Q: How does a nanobody grip a surface that mixes charged lysines, exposed backbone and nonpolar patches on helices? That is the problem posed by this GntR family transcriptional regulator from Micromonosporaceae, possibly a single domain of it.

The target is: MPYEQAEYRRIADGITGQIRSGELKAHEKLPSTAELAEKHHVSLATVNRAFGLLHDRGLVYGKQGKGVFVAEVE

The starting nanobody is: QVQLVETGGGLVQAGGSLRLSCAASGNISSIKIMGWFRQAPGKQRELVAAITSGGSTDYADSVKGRFTISRDNTKGSVYLQMNSLKPEDTAVYYCAAADNDDYFYGFEYWGRGTQVTVSS

A model of the two together, with the target as the first chain:
């Protein structure tokens, strides 16, 4: 759906801003996929895609089944 | 540790239905998400459906309207009702689970898989 494609970018951009402002600190665990999906009224897949964009930006890291965490950035 | 065991796979005619079951055992109280993946020969494993402990669901576009995931939190079981099956649904179906519903980096626990074959 076109609106869900736009929503993943908005979610990722919002989190990017929180990381760059220092609101979310390095190694802090991000809100869960379910929490973000409920907050933004989107699917789990849309949130998962937003995490992919954050990963591609180098802003997050994670471990299988353990969550998504803010990366250390320069 | 968590063990996952799938049942209900088999051979079915196109247009038919199957119901897959996955039983979880071990430290199941920590599981936040369960799901079904499938892998056809020569293809990458793909998410089919997922359900959180809170009941939120998601589906691959190719199965929306045909497949329904459900969960029995008291038994630690997840189910996949597959209706209007197509030959393209032929694959090994895997149950998966994780202690966290952030699954971008993958699921932690996996079953051995069950074969679903849809003949035309």
């Amino acid at each position: 759906m076109p609106y869900e494609q736009a929503e993943y970018r908005r979610i990722a951009d919002g989190i990017t801003g929180q990381i760059r402002s220092g609101e979310l600190k390095a190694h802090e665990k991000l809100p869960s996929t379910a929490e973000l999906a409920e907050k933004h009224h989107v699917s789990l897949a849309t949130v998962n895609r937003a995490f992919g964009l954050l990963h591609d930006r180098g802003l997050v890291y994670g471990k299988q089944g353990k969550g998504v965490f803010v990366a250390e950035v320069e | 540790q968590v063990q996952l065991v799938e049942t209900g796979g088999g051979l079915v005619q196109a247009g038919g239905s199957l119901r897959l079951s996955c039983a979880a055992s071990g430290n199941i109280s920590s599981i936040k998400i369960m799901g079904w993946f499938r892998q056809a020969p020569g293809k990458q494993r793909e998410l089919v459906a997922a359900i959180t402990s809170g009941g939120s669901t998601d589906y691959a576009d190719s199965v929306k309207g045909r497949f329904t995931i459900s969960r029995d939190n008291t038994k630690g079981s997840v189910y996949l009702q597959m209706n209007s099956l197509k030959p393209e649904d032929t694959a090994v179906y895997y149950c998966a689970a994780a202690d966290n519903d952030d699954y971008f980096y993958g699921f932690e626990y996996w079953g051995r898989g069950t074969q679903v074959t849809v003949s035309s």

A: It has to match each kind of chemistry, and here it uses the CDR2 and CDR3 loops. Every structure, and every gain or loss in binding, is a computed estimate rather than a measurement. Numbering runs sequentially along each chain, not by an antibody scheme. Replaced residues belong to the binder, and the partners they touch belong to the target.

Q: The first trial makes N100→E and E108→Q in CDR3. N100 touches K66 and bonds backbone to backbone with G65, while E108 forms a salt bridge with K66. What is the verdict?

A: Favourable: predicted binding goes up, and this becomes the working design. E100 keeps its predecessor's contacts and adds a salt bridge to K29, while Q108 only grazes Q64, G65 and K66. The charge may be better placed at 100, though neither replacement is isolated.

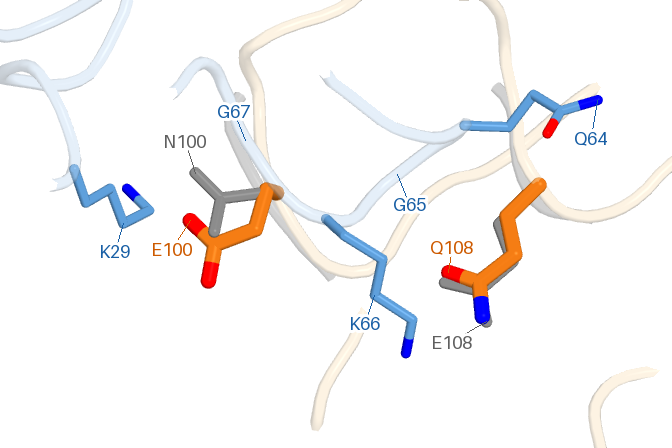
N100→E and E108→Q beside target K29 and Q64 to G67, with old side chains gray, new ones orange and target residues blue. In every panel, a dashed line is a polar contact in that particular model; only those that persist from model to model count as bonds in the text.

Q: T52 in CDR2 now just brushes L44, as F107 does Q64. How would you characterise T52→I with F107→Y?

A: Predicted binding suffers badly, and no reliable pose emerges. Such light contacts don't explain the loss.

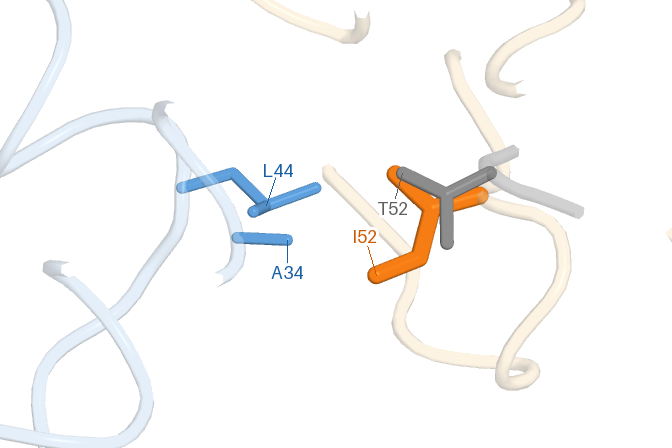
T52→I beside target A34 and L44.

Q: S56 lies against L44. F104 rests on N48, F51, G52 and H55, its backbone hydrogen-bonded to N48. True or false: S56→M with F104→Y would favour binding.

A: True, by a large predicted margin, so both are kept. M56 spans A34, A37 and L44, a nonpolar patch that plausibly suits its long, flexible chain. Y104 retains the phenylalanine's contacts. The credit can't be divided.

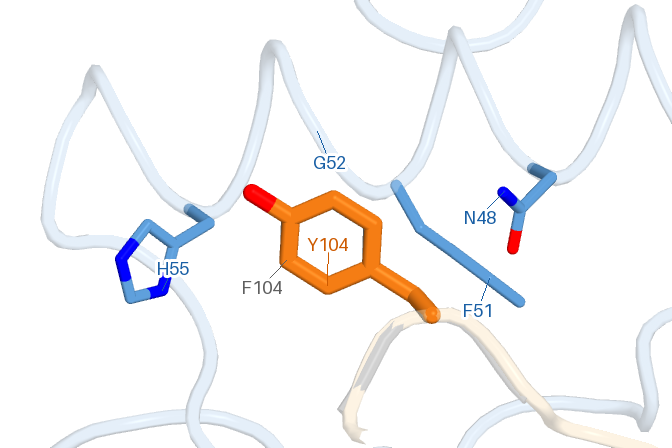
F104→Y beside target N48, F51, G52 and H55.

Q: Y103 touches L44 and N48, and F107 skims Q64. If the working design acquires Y103→R and F107→L, which way does binding move?

A: Downward, the prediction says. L107 gains a backbone hydrogen bond to Q64, but R103 loses L44, and binder D102 loses its bridge to K29. The neighbouring loop may be disturbed.

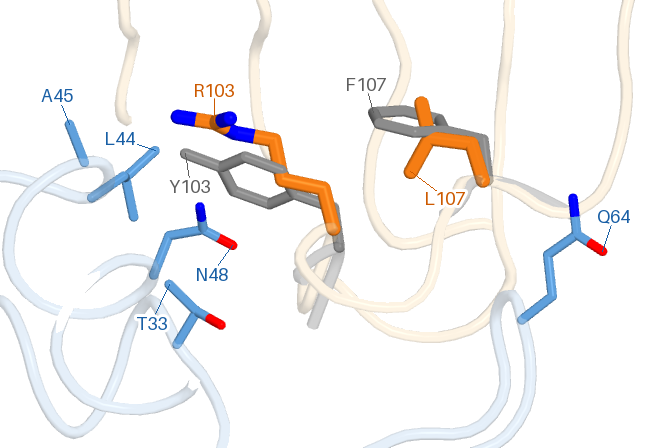
Y103→R and F107→L beside target T33, L44, A45, N48 and Q64.

Q: Y104 lies along the helix from N48 to H55. Is the Y104→W variant worse at binding?

A: Yes, far worse as modelled. W104 keeps N48, F51 and G52 but loses H55, and binder Y103 leaves L44. The larger indole probably fits this surface poorly.

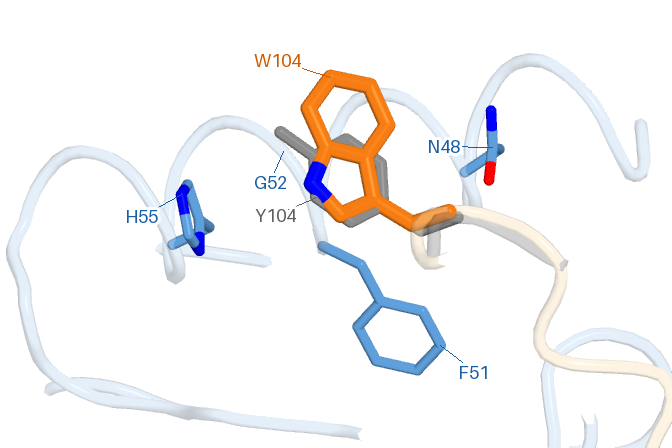
Y104→W beside target N48, F51, G52 and H55.

Q: Q108 has only glancing contact with Q64, G65 and K66. Which binds more tightly, the Q108→Y variant or the working design?

A: The working design is predicted to, by a wide margin. Y108 settles against Q64, and binder D101 loses a hydrogen bond to S32, but other contacts form, so the cause is unclear.

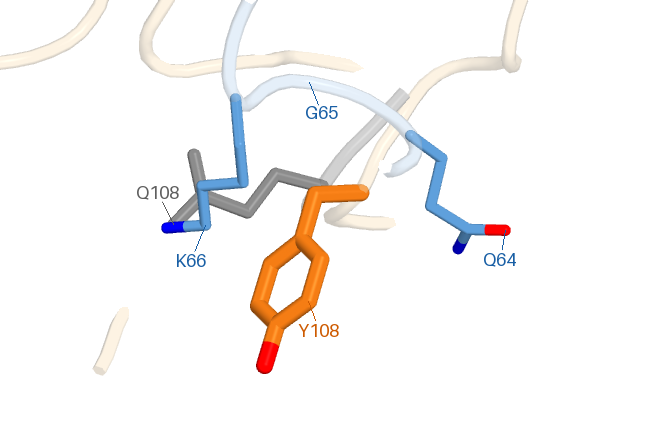
Q108→Y beside target Q64, G65 and K66.

Q: D102 bridges to K29, hydrogen-bonds to T33 and nestles against S32, G67 and V68. What verdict would you give D102→N?

A: Favourable: computed binding rises, and N102 joins the working design. It gives up the salt bridge, keeps a hydrogen bond to T33, bonds to the P31 backbone and touches F51. An amide can donate a hydrogen bond to a backbone carbonyl, which a carboxylate cannot, and it is probably easier to bury here.

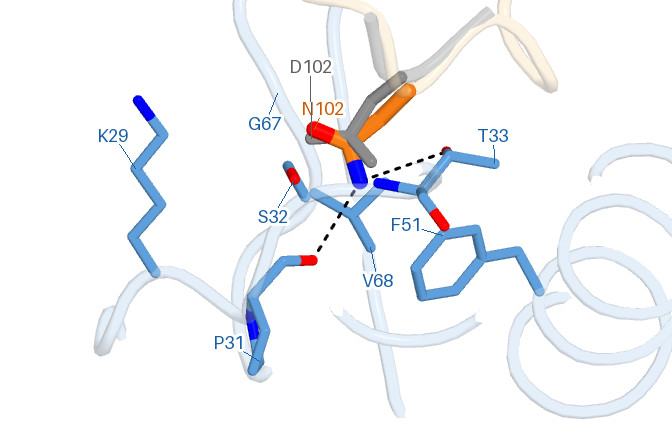
D102→N beside target K29, P31, S32, T33, F51, G67 and V68.

Q: E100 pairs with K29 and lies along G65, K66 and G67. Characterise the effect of E100→S.

A: Unfavourable: predicted binding weakens. S100 keeps the backbone bond to G65 and touches K66, but the salt bridge disappears. Serine seemingly lacks the charge and reach needed.

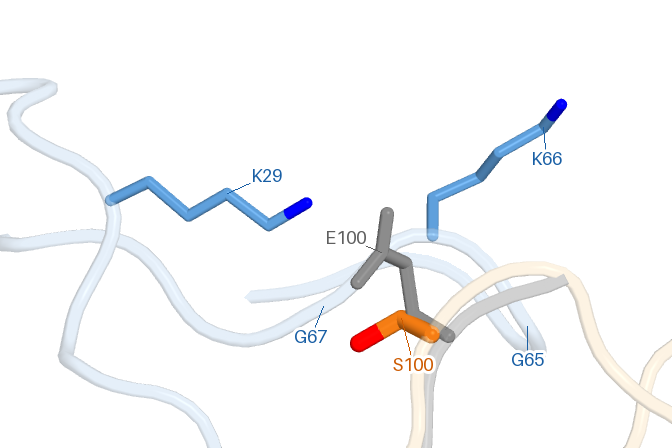
E100→S beside target K29, G65, K66 and G67.

Q: With E100 holding K29 and N102 bonded to P31 and T33, true or false: E100→N with N102→D would favour binding.

A: False; it is expected to disfavour binding strongly. D102 takes over K29, but the P31 bond is lost, as is the backbone bond from 100 to G65. It appears to matter which position supplies the charge.

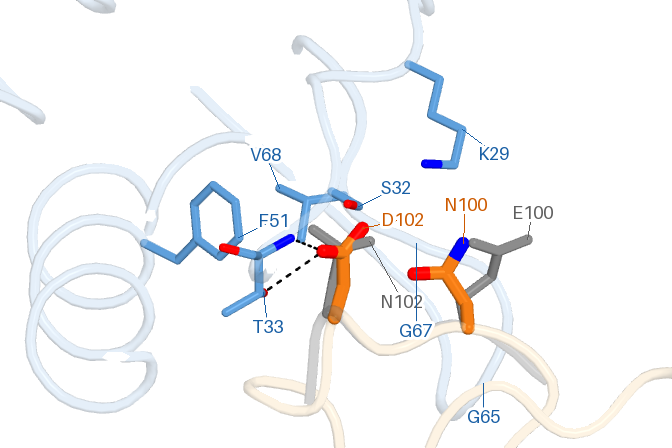
N102→D and E100→N beside target K29, S32, T33, F51, G65, G67 and V68.

Q: Suppose E100→N comes with Y104→F, changing the partner of K29 and the ring against F51 and H55. Where does binding go?

A: Sharply downward in the prediction. F104 makes the same contacts as tyrosine, while N100 has no bridge to K29. That loss probably contributes, and the hydroxyl's share is unresolved.

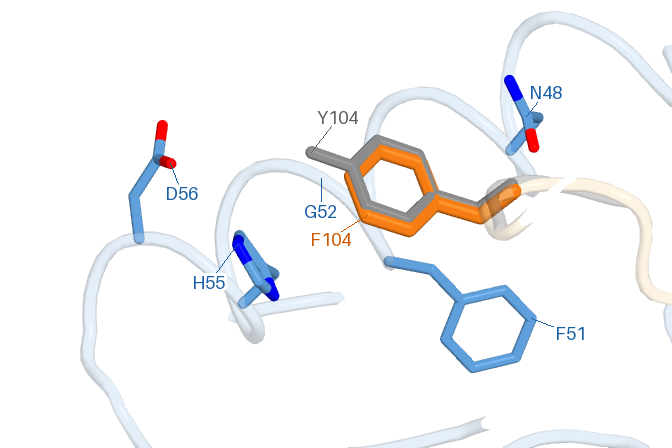
Y104→F beside target N48, F51, G52, H55 and D56.

Q: Y103 touches N48. Y105 hydrogen-bonds to H55 and the V60 backbone, and lies against Y61, G62, K63 and V68. Is a variant with Y103→S and Y105→N worse?

A: Yes, predicted to be much worse, with no dependable placement on the target. Small polar side chains presumably cannot cover the surface those rings do.

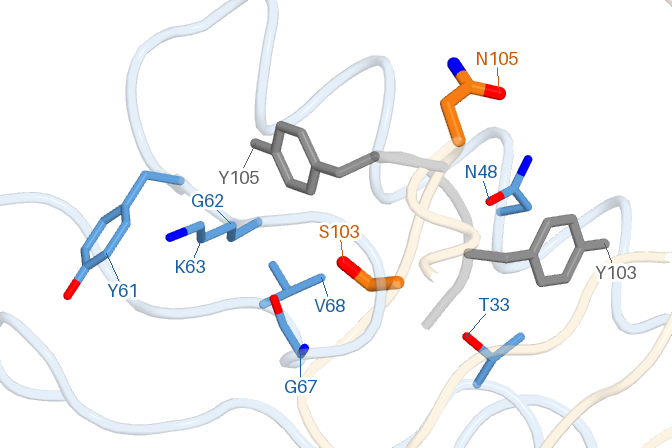
Y105→N and Y103→S, laid onto the earlier design's pose, beside target T33, N48, Y61 to K63, G67 and V68.

Q: Y103 leans on N48, and F107 hardly meets Q64. Which binds more tightly, the working design or one with Y103→F and F107→I?

A: The working design, by far, as computed. The variant's pose is uncertain, and the old contacts don't explain why. F107 might support the loop's shape, but that is conjecture.

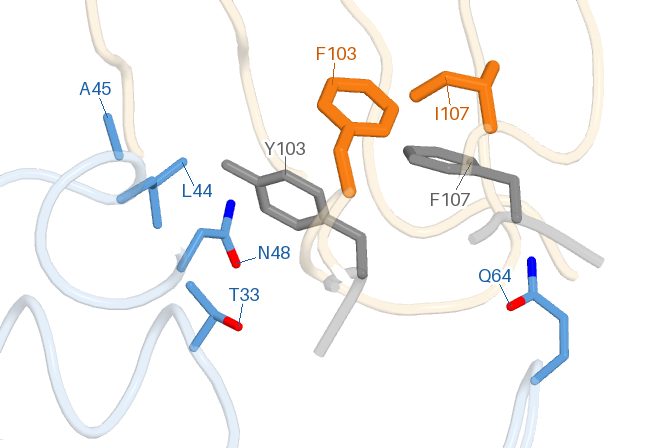
Y103→F and F107→I beside target T33, L44, A45, N48 and Q64.

Q: E100 reaches K29 while resting on G65 to G67. What is the verdict on E100→D?

A: Unfavourable; modelled binding drops. D100 keeps the salt bridge but lies less closely against G65, and binder N102 loses P31, S32 and G67. The shorter chain may pull the loop out of place, so charge alone seems insufficient.

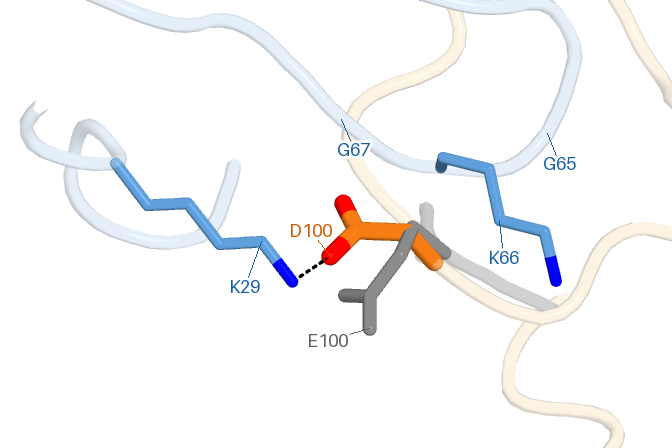
E100→D beside target K29, G65, K66 and G67.

Q: D101 hydrogen-bonds with T33, and N102 with P31 and T33. How would you characterise D101→L with N102→T?

A: Predicted binding suffers greatly, and the nanobody shifts. L101 makes only faint contact with T33, G67 and V68, while T102 moves to G62. The lost hydrogen bonds likely helped position the loop.

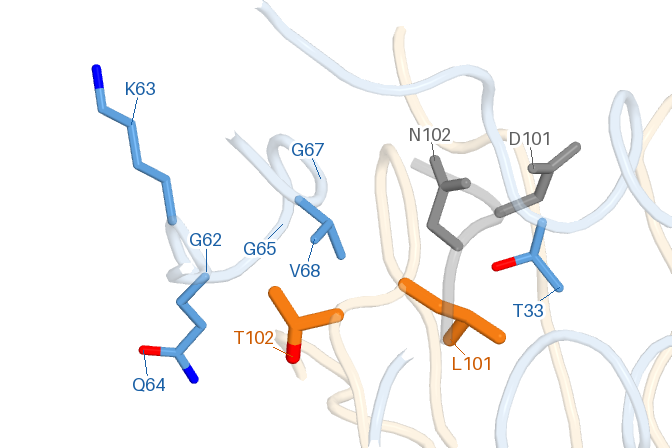
N102→T and D101→L, with the old binder laid onto the new pose, beside target T33, G62 to G65, G67 and V68.

Q: D101 holds T33, while Y105 spans H55 and the strand from V60. True or false: D101→Y with Y105→D would favour binding.

A: False; a large loss is predicted, in an altered pose. Y101 touches T33 and L44, and D105 meets Q64 and bonds to the G65 backbone. These contacts apparently cannot make up for the original hydrogen bonds and ring packing.

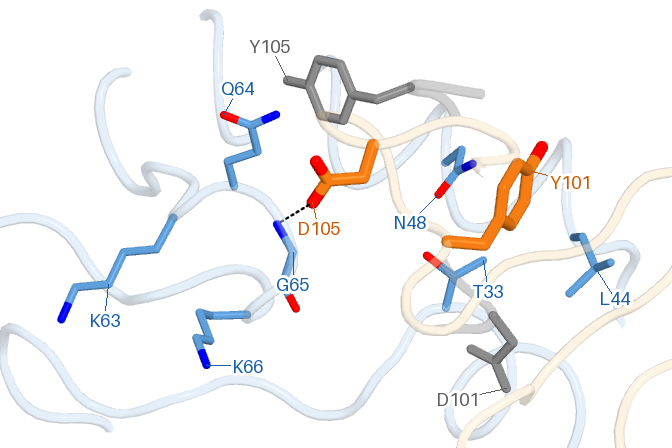
Y105→D and D101→Y, with the old binder laid onto the new pose, beside target T33, L44, N48 and K63 to K66.

Q: Y103 sits on N48, and Y105 between H55 and V68. With Y103→R and Y105→T, which way would binding move?

A: Far downward, by prediction, and no trustworthy pose results. Threonine is probably too short to stand in for Y105, though arginine may share the blame.

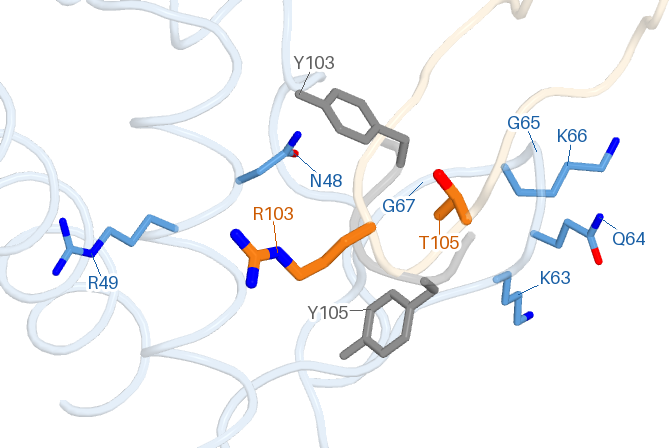
Y105→T and Y103→R beside target N48, R49 and K63 to G67.

Q: Which design is best overall?

A: The one carrying S56→M, N100→E, D102→N, F104→Y and E108→Q. It has a confidently modelled interface and is predicted to bind far better than the start.

Its sequence is: QVQLVETGGGLVQAGGSLRLSCAASGNISSIKIMGWFRQAPGKQRELVAAITSGGMTDYADSVKGRFTISRDNTKGSVYLQMNSLKPEDTAVYYCAAADEDNYYYGFQYWGRGTQVTVSS

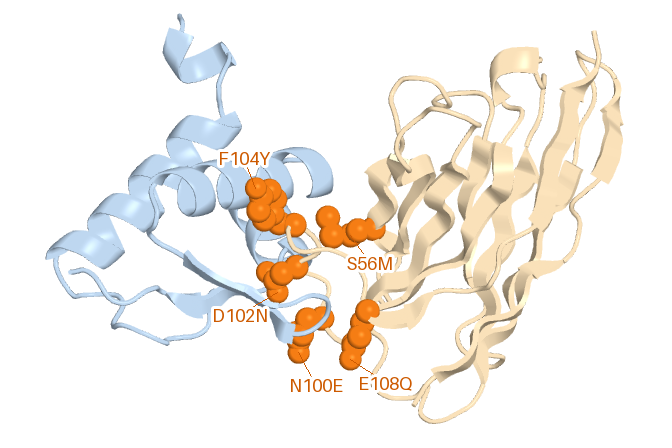
The whole final complex, with the target pale blue, the binder pale orange and side chains that differ from the start as orange spheres.

Q: What does this target want from a binder?

A: The predictions favour glutamate at binder position 100, long enough to reach target K29, and a neutral amide at 102 for the target's P31 backbone and T33. They favour tyrosine at 104 along the target's N48 to H55 helix and methionine at 56 over its A34, A37 and L44 patch, though those gains come together. Binder D101 and Y105 appear to anchor the loop, judging from paired replacements.

The predictions disfavour shorter residues at 100, aspartate at 102, tryptophan at 104 and tyrosine at 108. Every pair that removes Y103, Y105 or F107 also fares worse, so even a lightly touching ring should be replaced with caution.